Student: The target is a DUF4262 domain-containing protein from Erythrobacteraceae: MARQAHAGVGMLQRFRDWIDDARLQAHDSSLLKKIKKFGWTATYVYGDGDEDHQDFAYTLGFSDFAAPELIVFNFDPQLVNGLFWQYFEYQKSGRGLVDGLVFRIPEMDGFECTLRKAVKPQTWERHVFDTIRYSRMQGRGNRPEVMQIVWPSAATGQYPWSPGCPETVITSQPALFEGNPPAGAPMVDLPL

The starting design is a 64-residue minibinder: MKVIIFISMQYDPEKDERIFDVRIDVIDDDGELKVYDLTIRLPPTDNPFDEVVKQAREFVKEKQ

Backbone model:
């Protein structure tokens, strides 16, 4: 009974979740071990490139610290883990991960990114499946809070919400957020 | 056919290697789902995630 999707309860998503549970025990054990050891972990996702191909990575375990989980699209996976650690340490200091928060790493040639609250349903319907599974295991439901890390054009500094932002920067990062970031959002310089 | 690759990574300090736990979802043209699990160990390399994705895709081709 517990292993079968119920008809009439989001059947396709529930069926996939059920199948994934049965077949992901080794994968889930690996993720849970890392959360236990480090407080959080990440999943890196690579899709088939025939259509709107969106590679992304997202965290699990930030919610144990009452912080939103993070997602980033089409970003260098060699740098993703370190970037997630910077946000993790920031939130541990008692400073909130909020919509519009800008991180700058001057020592990385002025690297910058902006955090945006994910509000669109595709966040949970298409992307953060391991995070949802973890949220359920912890009794926290199906819609853990998520924020998207948004990177600007390296050439122009423009973000997807800025006029004139290069189309490739926009299309590489499906917007899970809405509108412009809040005026006066905090900006933080981080060490390397 | 649609292929989705899920990767988690850990480091083995005794061997100075990265260990990648890889799940591969393959959805055929009939909509049937097959799931594969791999573990890939790599020595230090410049683009380890690209190599893991390459090996995962080659694995799927061999299963077809």
């Amino acid at each position: 009974m517990a292993r079968q999707a119920h008809a009439g309860v989001g059947m396709l998503q529930r069926f996939r979740d059920w199948i994934d549970d049965a077949r992901l025990q080794a994968h889930d054990s690996s993720l849970l071990k890392k959360i236990k050891k480090f407080g959080w972990t990440a999943t890196y996702v690579y899709g088939d490139g025939d259509e709107d191909h969106q590679d992304f990575a997202y965290t699990l375990g930030f919610s144990d610290f009452a912080a939103p989980e993070l997602i980033v699209f089409n970003f260098d996976p060699q740098l993703v883990n370190g970037l997630f650690w910077q946000y993790f340490e920031y939130q541990k200091s008692g400073r909130g991960l909020v919509d519009g928060l800008v991180f700058r790493i001057p020592e990385m040639d002025g690297f910058e990114c902006t955090l945006r609250k994910a509000v669109k349903p595709q966040t949970w319907e298409r992307h953060v499946f391991d995070t949802i599974r973890y949220s359920r295991m912890q009794g926290r439901g199906n819609r853990p809070e998520v924020m998207q890390i948004v990177w600007p054009s390296a050439a122009t500094g423009q973000y997807p919400w800025s006029p004139g932002c290069p189309e490739t920067v926009i299309t590489s990062q499906p917007a899970l957020f809405e509108g412009n970031p809040p005026a006066g959002a905090p900006m933080v310089d981080l060490p390397l | 056919m649609k292929v989705i690759i899920f990767i988690s990574m850990q480091y083995d300090p005794e061997k100075d290697e990265r260990i990648f736990d890889v799940r591969i979802d393959v959805i055929d043209d009939d909509g049937e789902l097959k799931v594969y699990d791999l573990t890939i160990r790599l020595p230090p390399t410049d683009n380890p995630f690209d190599e893991v994705v390459k090996q995962a895709r080659e694995f799927v081709k061999e299963k077809q």

Where do they meet?

Tutor: The binder's first strand pairs with the target's strand around Tyr44 and Tyr46. Its other strands face the target's helical stretch from Arg16 to Phe38, and its helix begins near the target's Pro77 and Gln78. All structures and binding effects here are computed rather than measured.

Student: The first round changes the binder's arginine 23 to methionine and asparagine 47 to lysine. The arginine rests against the target's Leu24, and the asparagine grazes its Gln78. Does this favour binding?

Tutor: It is predicted to, so this becomes the parent sequence. The pose shifts, Met23 meets the target's His27, and Lys47 its Gln78. The binder's Asp37 gains a salt bridge to the target's Arg23, and its Phe49 a backbone hydrogen bond to Gln78. Either substitution could be responsible.

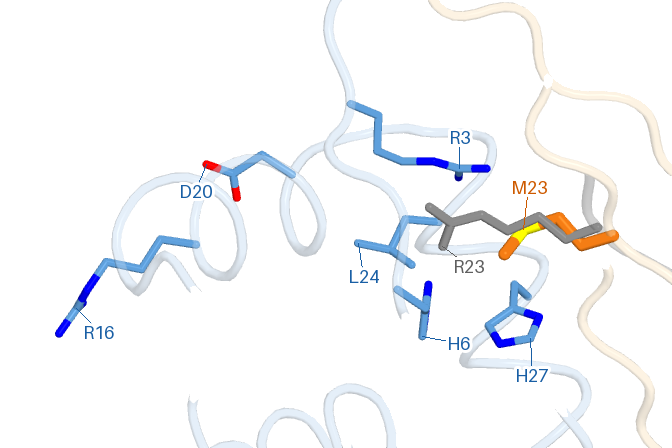
Arginine 23 to methionine, with the old side chain gray, the new orange, and target residues including Leu24 and His27 blue. Dashes in these pictures mark polar contacts in a single prediction; the text follows the consensus of the predictions, so the two can differ.

Student: Is valine 3 to methionine worse than the parent sequence? That first-strand valine makes a backbone hydrogen bond with the target's Asp48.

Tutor: No, it is modelled as equivalent, and the parent stays. Methionine keeps that bond, probably because it involves only main-chain atoms.

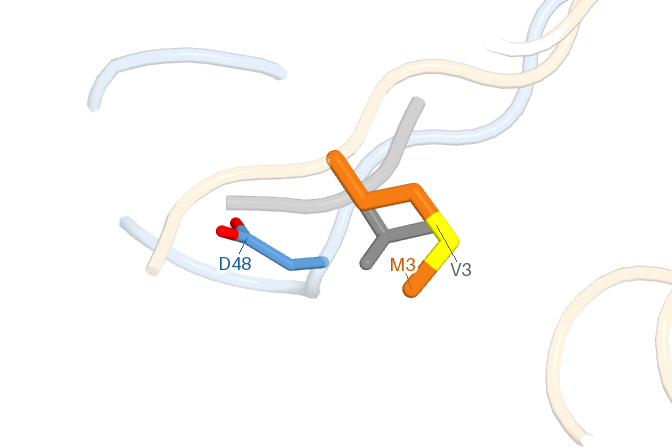
Valine 3 to methionine beside the target's Asp48.

Student: Phenylalanine 49, early in the binder's helix, contacts the target's Tyr44, Pro77 and Gln78. Is phenylalanine 49 to leucine better, worse or a tie?

Tutor: Far worse, by prediction, so it is dropped. Leucine still reaches Tyr44 and Pro77, but the pose moves, and both it and the binder's Pro48 lose Gln78. A broad aromatic ring seems to fit this patch better.

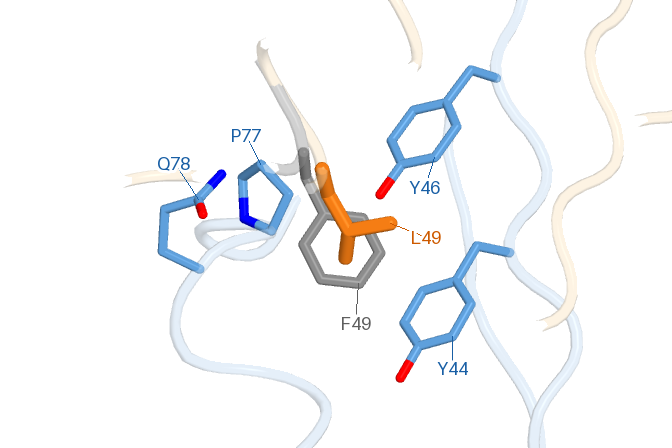
Phenylalanine 49 to leucine among the target's Tyr44, Tyr46, Pro77 and Gln78.

Student: Next door, proline 48 lies against the target's Gln78. Does proline 48 to threonine strengthen, weaken or preserve binding?

Tutor: It weakens it greatly, by this estimate, and is discarded. Threonine only brushes Gln78. It may suit the helix start poorly, though the contacts hardly explain so large a loss.

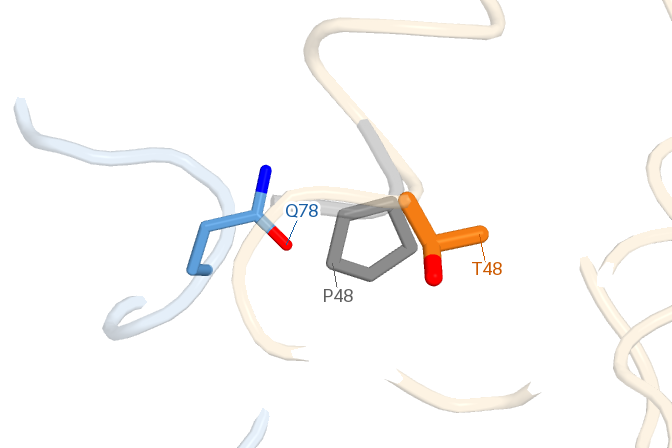
Proline 48 to threonine near the target's Gln78.

Student: What about aspartate 37 to tyrosine, on the third strand? The aspartate forms that salt bridge with the target's Arg23.

Tutor: The predictions favour it, and it joins the parent sequence. The tyrosine lies across the target's Arg23, Ala26 and His27, while the binder's Met23 reaches Leu24. Covering this helical surface apparently outweighs an exposed charge pair.

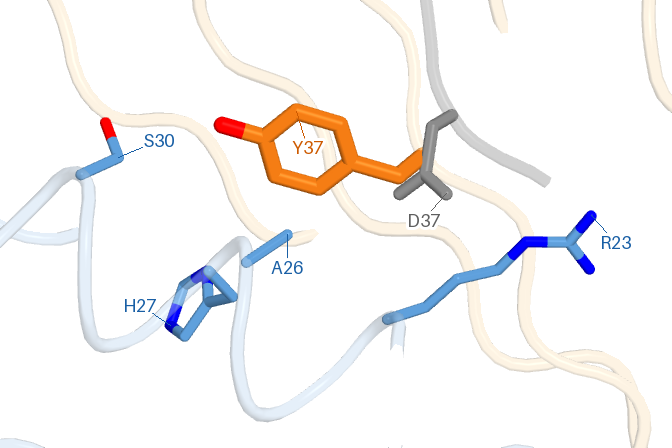
Aspartate 37 to tyrosine facing the target's Arg23, Ala26 and His27.

Student: On the second strand come aspartate 21 to glycine and methionine 23 to glutamine. The aspartate hydrogen-bonds to the target's Ser30 and pairs with its Lys34; the methionine touches its Leu24 and His27. Is this worse?

Tutor: Yes, far worse in the model, so the parent stands. Glycine forfeits the hydrogen bond and salt bridge, and the more polar glutamine keeps only His27. Both losses could matter.

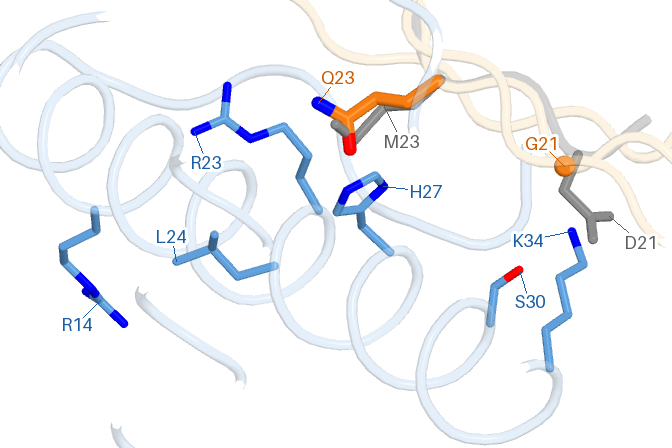
Methionine 23 to glutamine and aspartate 21 to glycine, with the target's Leu24, His27, Ser30 and Lys34.

Student: Consider valine 3 to glycine, valine 35 to threonine and phenylalanine 49 to valine. Val3 bonds to the target's Asp48, Val35 meets its Asp20 and Arg23, and Phe49 covers the Tyr44 patch. Better, worse or tied?

Tutor: Predicted far worse, and rejected. The binder cannot be placed reliably, so there are no contacts to interpret. Given the leucine result, I suspect the missing ring, but the others may contribute.

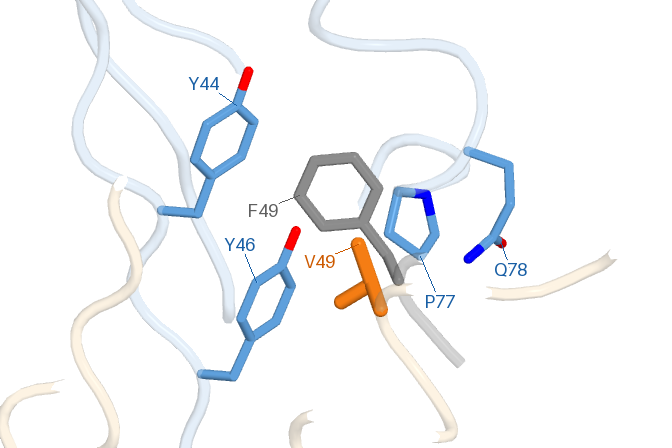
Phenylalanine 49 to valine, with the target's Tyr44, Tyr46, Pro77 and Gln78.

Student: What is your estimate for aspartate 21 to tyrosine alone, at the contact with the target's Ser30 and Lys34?

Tutor: Binding is expected to weaken sharply, so aspartate stays. Tyrosine touches Ser30 but loses the salt bridge, and the binder's Ser8 also lets go of Lys34. That lysine seems to want a small acidic partner.

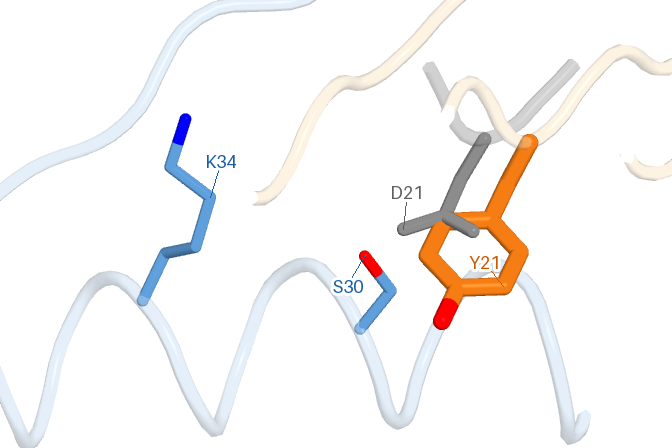
Aspartate 21 to tyrosine beside the target's Ser30 and Lys34.

Student: Do tyrosine 37 to aspartate and proline 48 to serine favour binding? The tyrosine covers the target's Arg23, Ala26 and His27, and the proline its Gln78.

Tutor: They disfavour it in the prediction and are not kept. The aspartate scarcely reaches Arg23, and the serine scarcely reaches Gln78. Undoing the earlier tyrosine gain plausibly explains some of this.

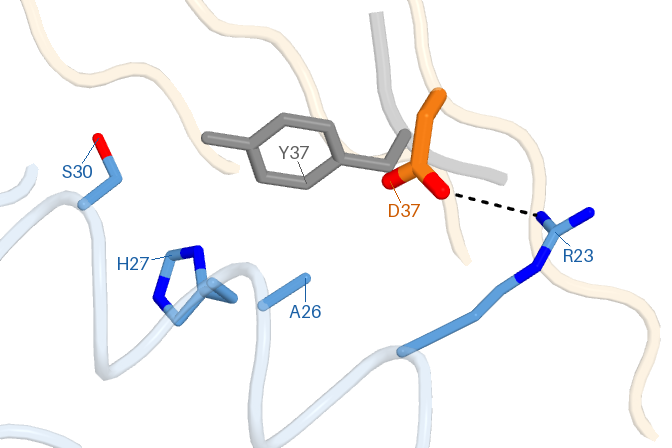
Tyrosine 37 to aspartate opposite the target's Arg23, Ala26 and His27.

Student: Is phenylalanine 49 to glycine, at the target's Tyr44, Pro77 and Gln78, worse than the parent?

Tutor: Yes, it is computed to be far worse, and is dropped. No trustworthy binding arrangement emerges. Glycine removes the side chain and can loosen a helix, so an anchor is probably lost.

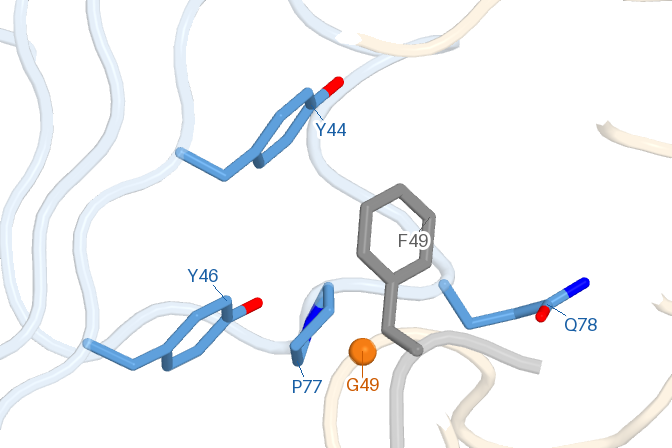
Phenylalanine 49 to glycine near the target's Tyr44, Pro77 and Gln78.

Student: How would you label valine 3 to isoleucine, at the backbone bond to the target's Asp48?

Tutor: A predicted tie, leaving the parent unchanged. The bond persists, again suggesting tolerance for similar hydrophobic side chains.

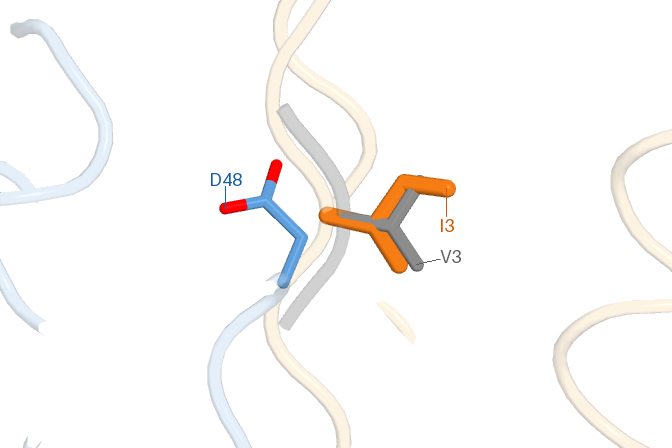
Valine 3 to isoleucine beside the target's Asp48.

Student: Now take isoleucine 5 to leucine, aspartate 25 to glutamine and proline 48 to tryptophan. Ile5 pairs by backbone with the target's Tyr46, Asp25 skims its Leu12, and Pro48 meets its Gln78. What happens to binding?

Tutor: It is preserved, by this estimate, and the parent remains. Leu5 keeps the pairing and adds packing, Gln25 finds no lasting partner, and Trp48 reaches the target's Pro77 and Gln78. The binder's Ile7 and Lys47 lose packing, so gains and losses may cancel.

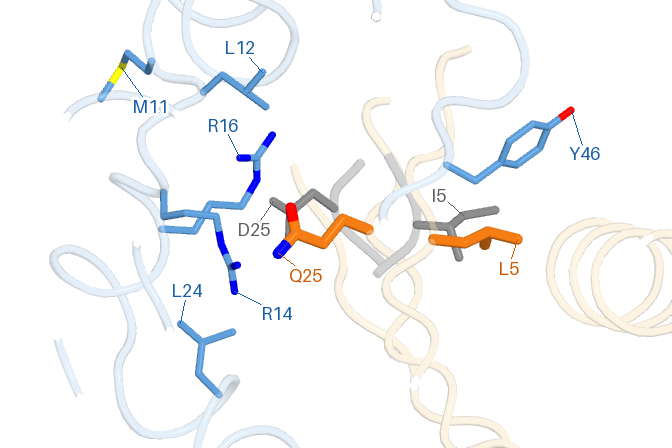
Isoleucine 5 to leucine and aspartate 25 to glutamine, with the target's Leu12 and Tyr46.

Student: The first strand gets isoleucine 4 to threonine, isoleucine 7 to alanine and glutamine 10 to glutamate. Ile4 grazes the target's Val45, Tyr46 and His53; Ile7 pairs with its Tyr44 and touches Tyr46; Gln10 meets its Lys34. Is that favourable?

Tutor: Yes, by prediction, and all three enter the parent sequence. Thr4 hydrogen-bonds to His53, and Ala7 keeps the backbone pairing. Glu10 lies against the target's Lys34 and Phe38 and forms a salt bridge with its Lys37, while the binder's Glu32 pairs with Arg16. An acid should suit those lysines, but the credit cannot be divided.

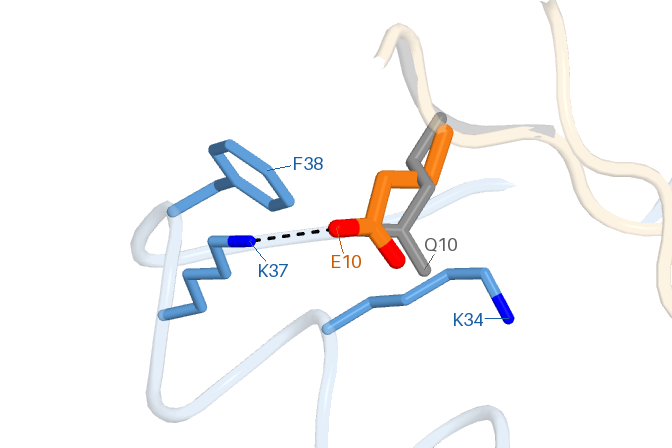
Glutamine 10 to glutamate beside the target's Lys34, Lys37 and Phe38.

Student: Are leucine 33 to alanine, lysine 34 to arginine and phenylalanine 49 to proline worse? The binder's Leu33 brushes the target's Asp20, its own Lys34 has no stable partner, and Phe49 covers the Tyr44 patch.

Tutor: Yes, they are modelled as worse and left behind. Ala33 makes a backbone bond to the target's Arg23, which Arg34 only skims. Pro49 touches the target's Tyr46 and Pro77 but loses Tyr44 and Gln78, a likely cost, though not isolated here.

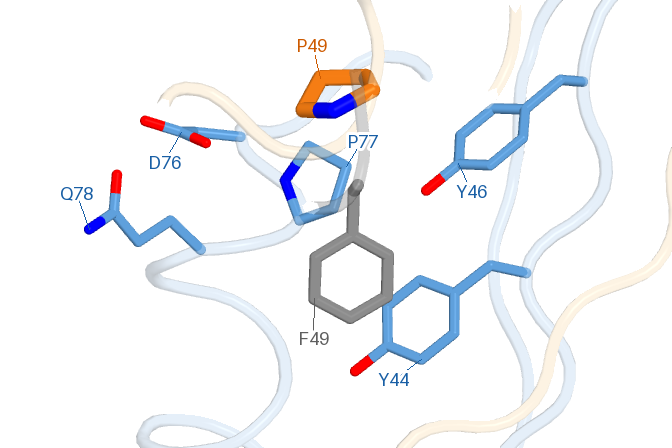
Phenylalanine 49 to proline, with the target's Tyr44, Tyr46, Pro77 and Gln78.

Student: Valine 35 contacts the target's Asp20 and Arg23, and proline 48 its Gln78. How do valine 35 to isoleucine and proline 48 to alanine rank?

Tutor: They tie in the prediction, so the parent holds. Ile35 makes backbone hydrogen bonds to Asp20 and Arg23, perhaps offsetting the loss of Gln78 by Ala48. Proline is apparently not indispensable.

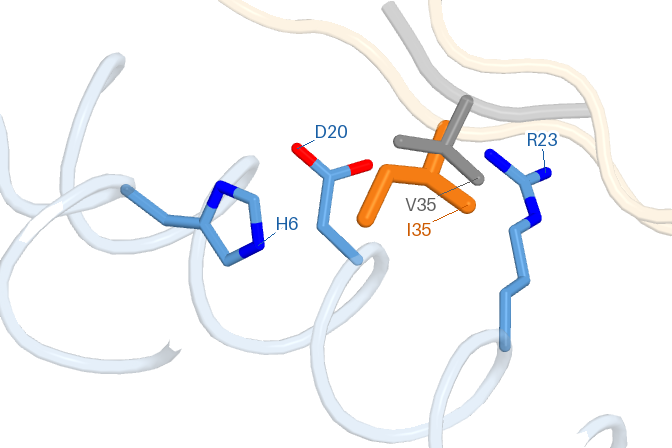
Valine 35 to isoleucine near the target's Asp20 and Arg23.

Student: What do you estimate for glutamate 10 to valine, leucine 33 to lysine and tyrosine 37 to phenylalanine? Glu10 pairs with the target's Lys37, Leu33 grazes its Asp20, and Tyr37 spans its Arg23, Ala26 and His27.

Tutor: Weaker binding, by this estimate, so none is kept. Phe37 retains the ring contacts, and Lys33 just brushes the target's Trp18. Val10 still touches the target's Lys34 and Phe38 but cannot form the salt bridge, which is the likeliest explanation.

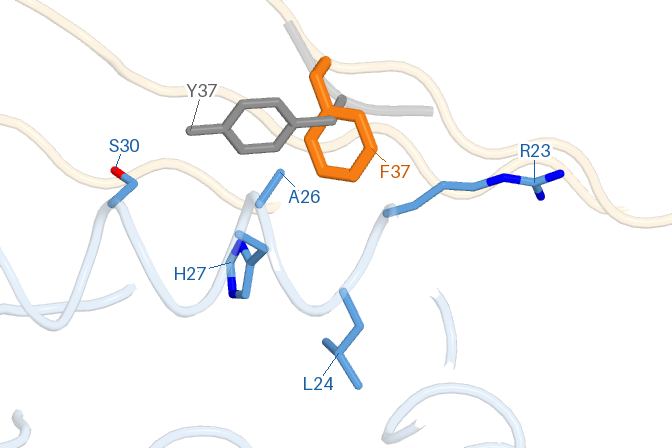
Tyrosine 37 to phenylalanine against the target's Arg23, Ala26 and His27.

Student: Does lysine 2 to arginine favour binding? The lysine only skims the target's Asp48 and Asp50.

Tutor: It is predicted to make little difference, and the parent stays. Arginine forms salt bridges with the target's Asp48, Asp50 and Asp52 and touches its His53. Charge pairs on an exposed loop may earn little, since water competes for them.

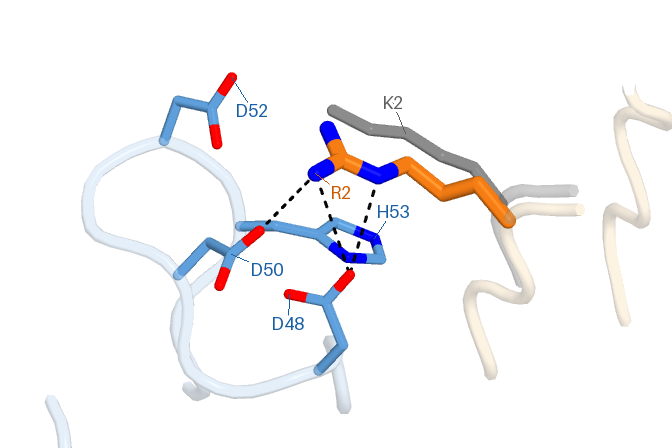
Lysine 2 to arginine among the target's Asp48, Asp50, Asp52 and His53.

Student: Are lysine 2 to asparagine and methionine 9 to glutamate worse? Lys2 skims that acidic loop, and Met9 the target's Lys34 and Asn81.

Tutor: Yes, far worse by prediction, and they are rejected. Both new residues make only glancing contact, and the binder's Glu32 loses the target's Arg16. The added net negative charge might matter, but the contacts leave the size of the drop unexplained.

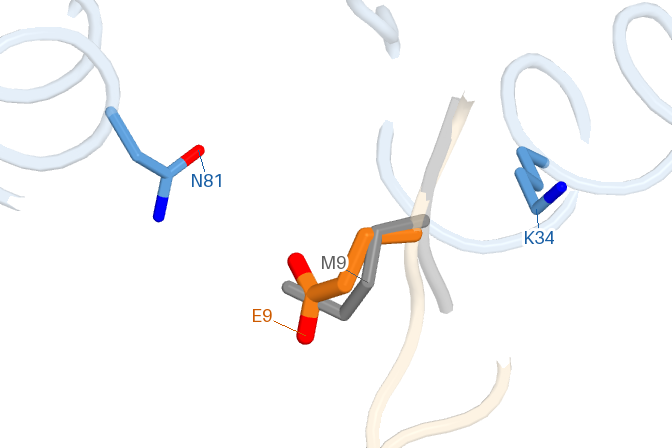
Methionine 9 to glutamate near the target's Lys34 and Asn81.

Student: Which design is best overall?

Tutor: The parent sequence carrying Thr4, Ala7, Glu10, Met23, Tyr37 and Lys47: MKVTIFASMEYDPEKDERIFDVMIDVIDDDGELKVYYLTIRLPPTDKPFDEVVKQAREFVKEKQ

It is predicted to bind far better than the start, with a confidently modelled interface.

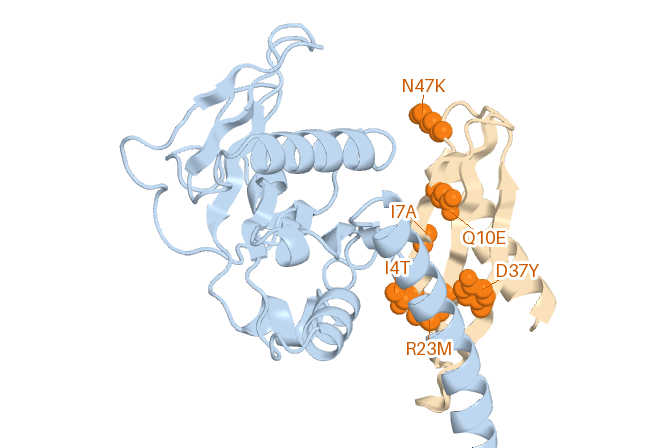
The final complex, with the target pale blue, the binder pale orange, and side chains that differ from the start as orange spheres.

Student: So what does this target want?

Tutor: The predictions favour backbone pairing from binder positions 5 and 7 to the target's Tyr46 and Tyr44, anchored by phenylalanine at 49 against its Tyr44, Pro77 and Gln78. Along the target's helix, they favour an aromatic ring at binder position 37, aspartate at 21 for the target's Lys34, and probably glutamate at 10 for its Lys37. Methionine at 23 and threonine at 4 also fit, though neither is tested alone.

They disfavour smaller side chains at 49, removing the acid at 21, threonine or possibly serine at 48, and asparagine at 2 combined with glutamate at 9. Conservative swaps at 2 and 3 bring no predicted gain, even when they add salt bridges.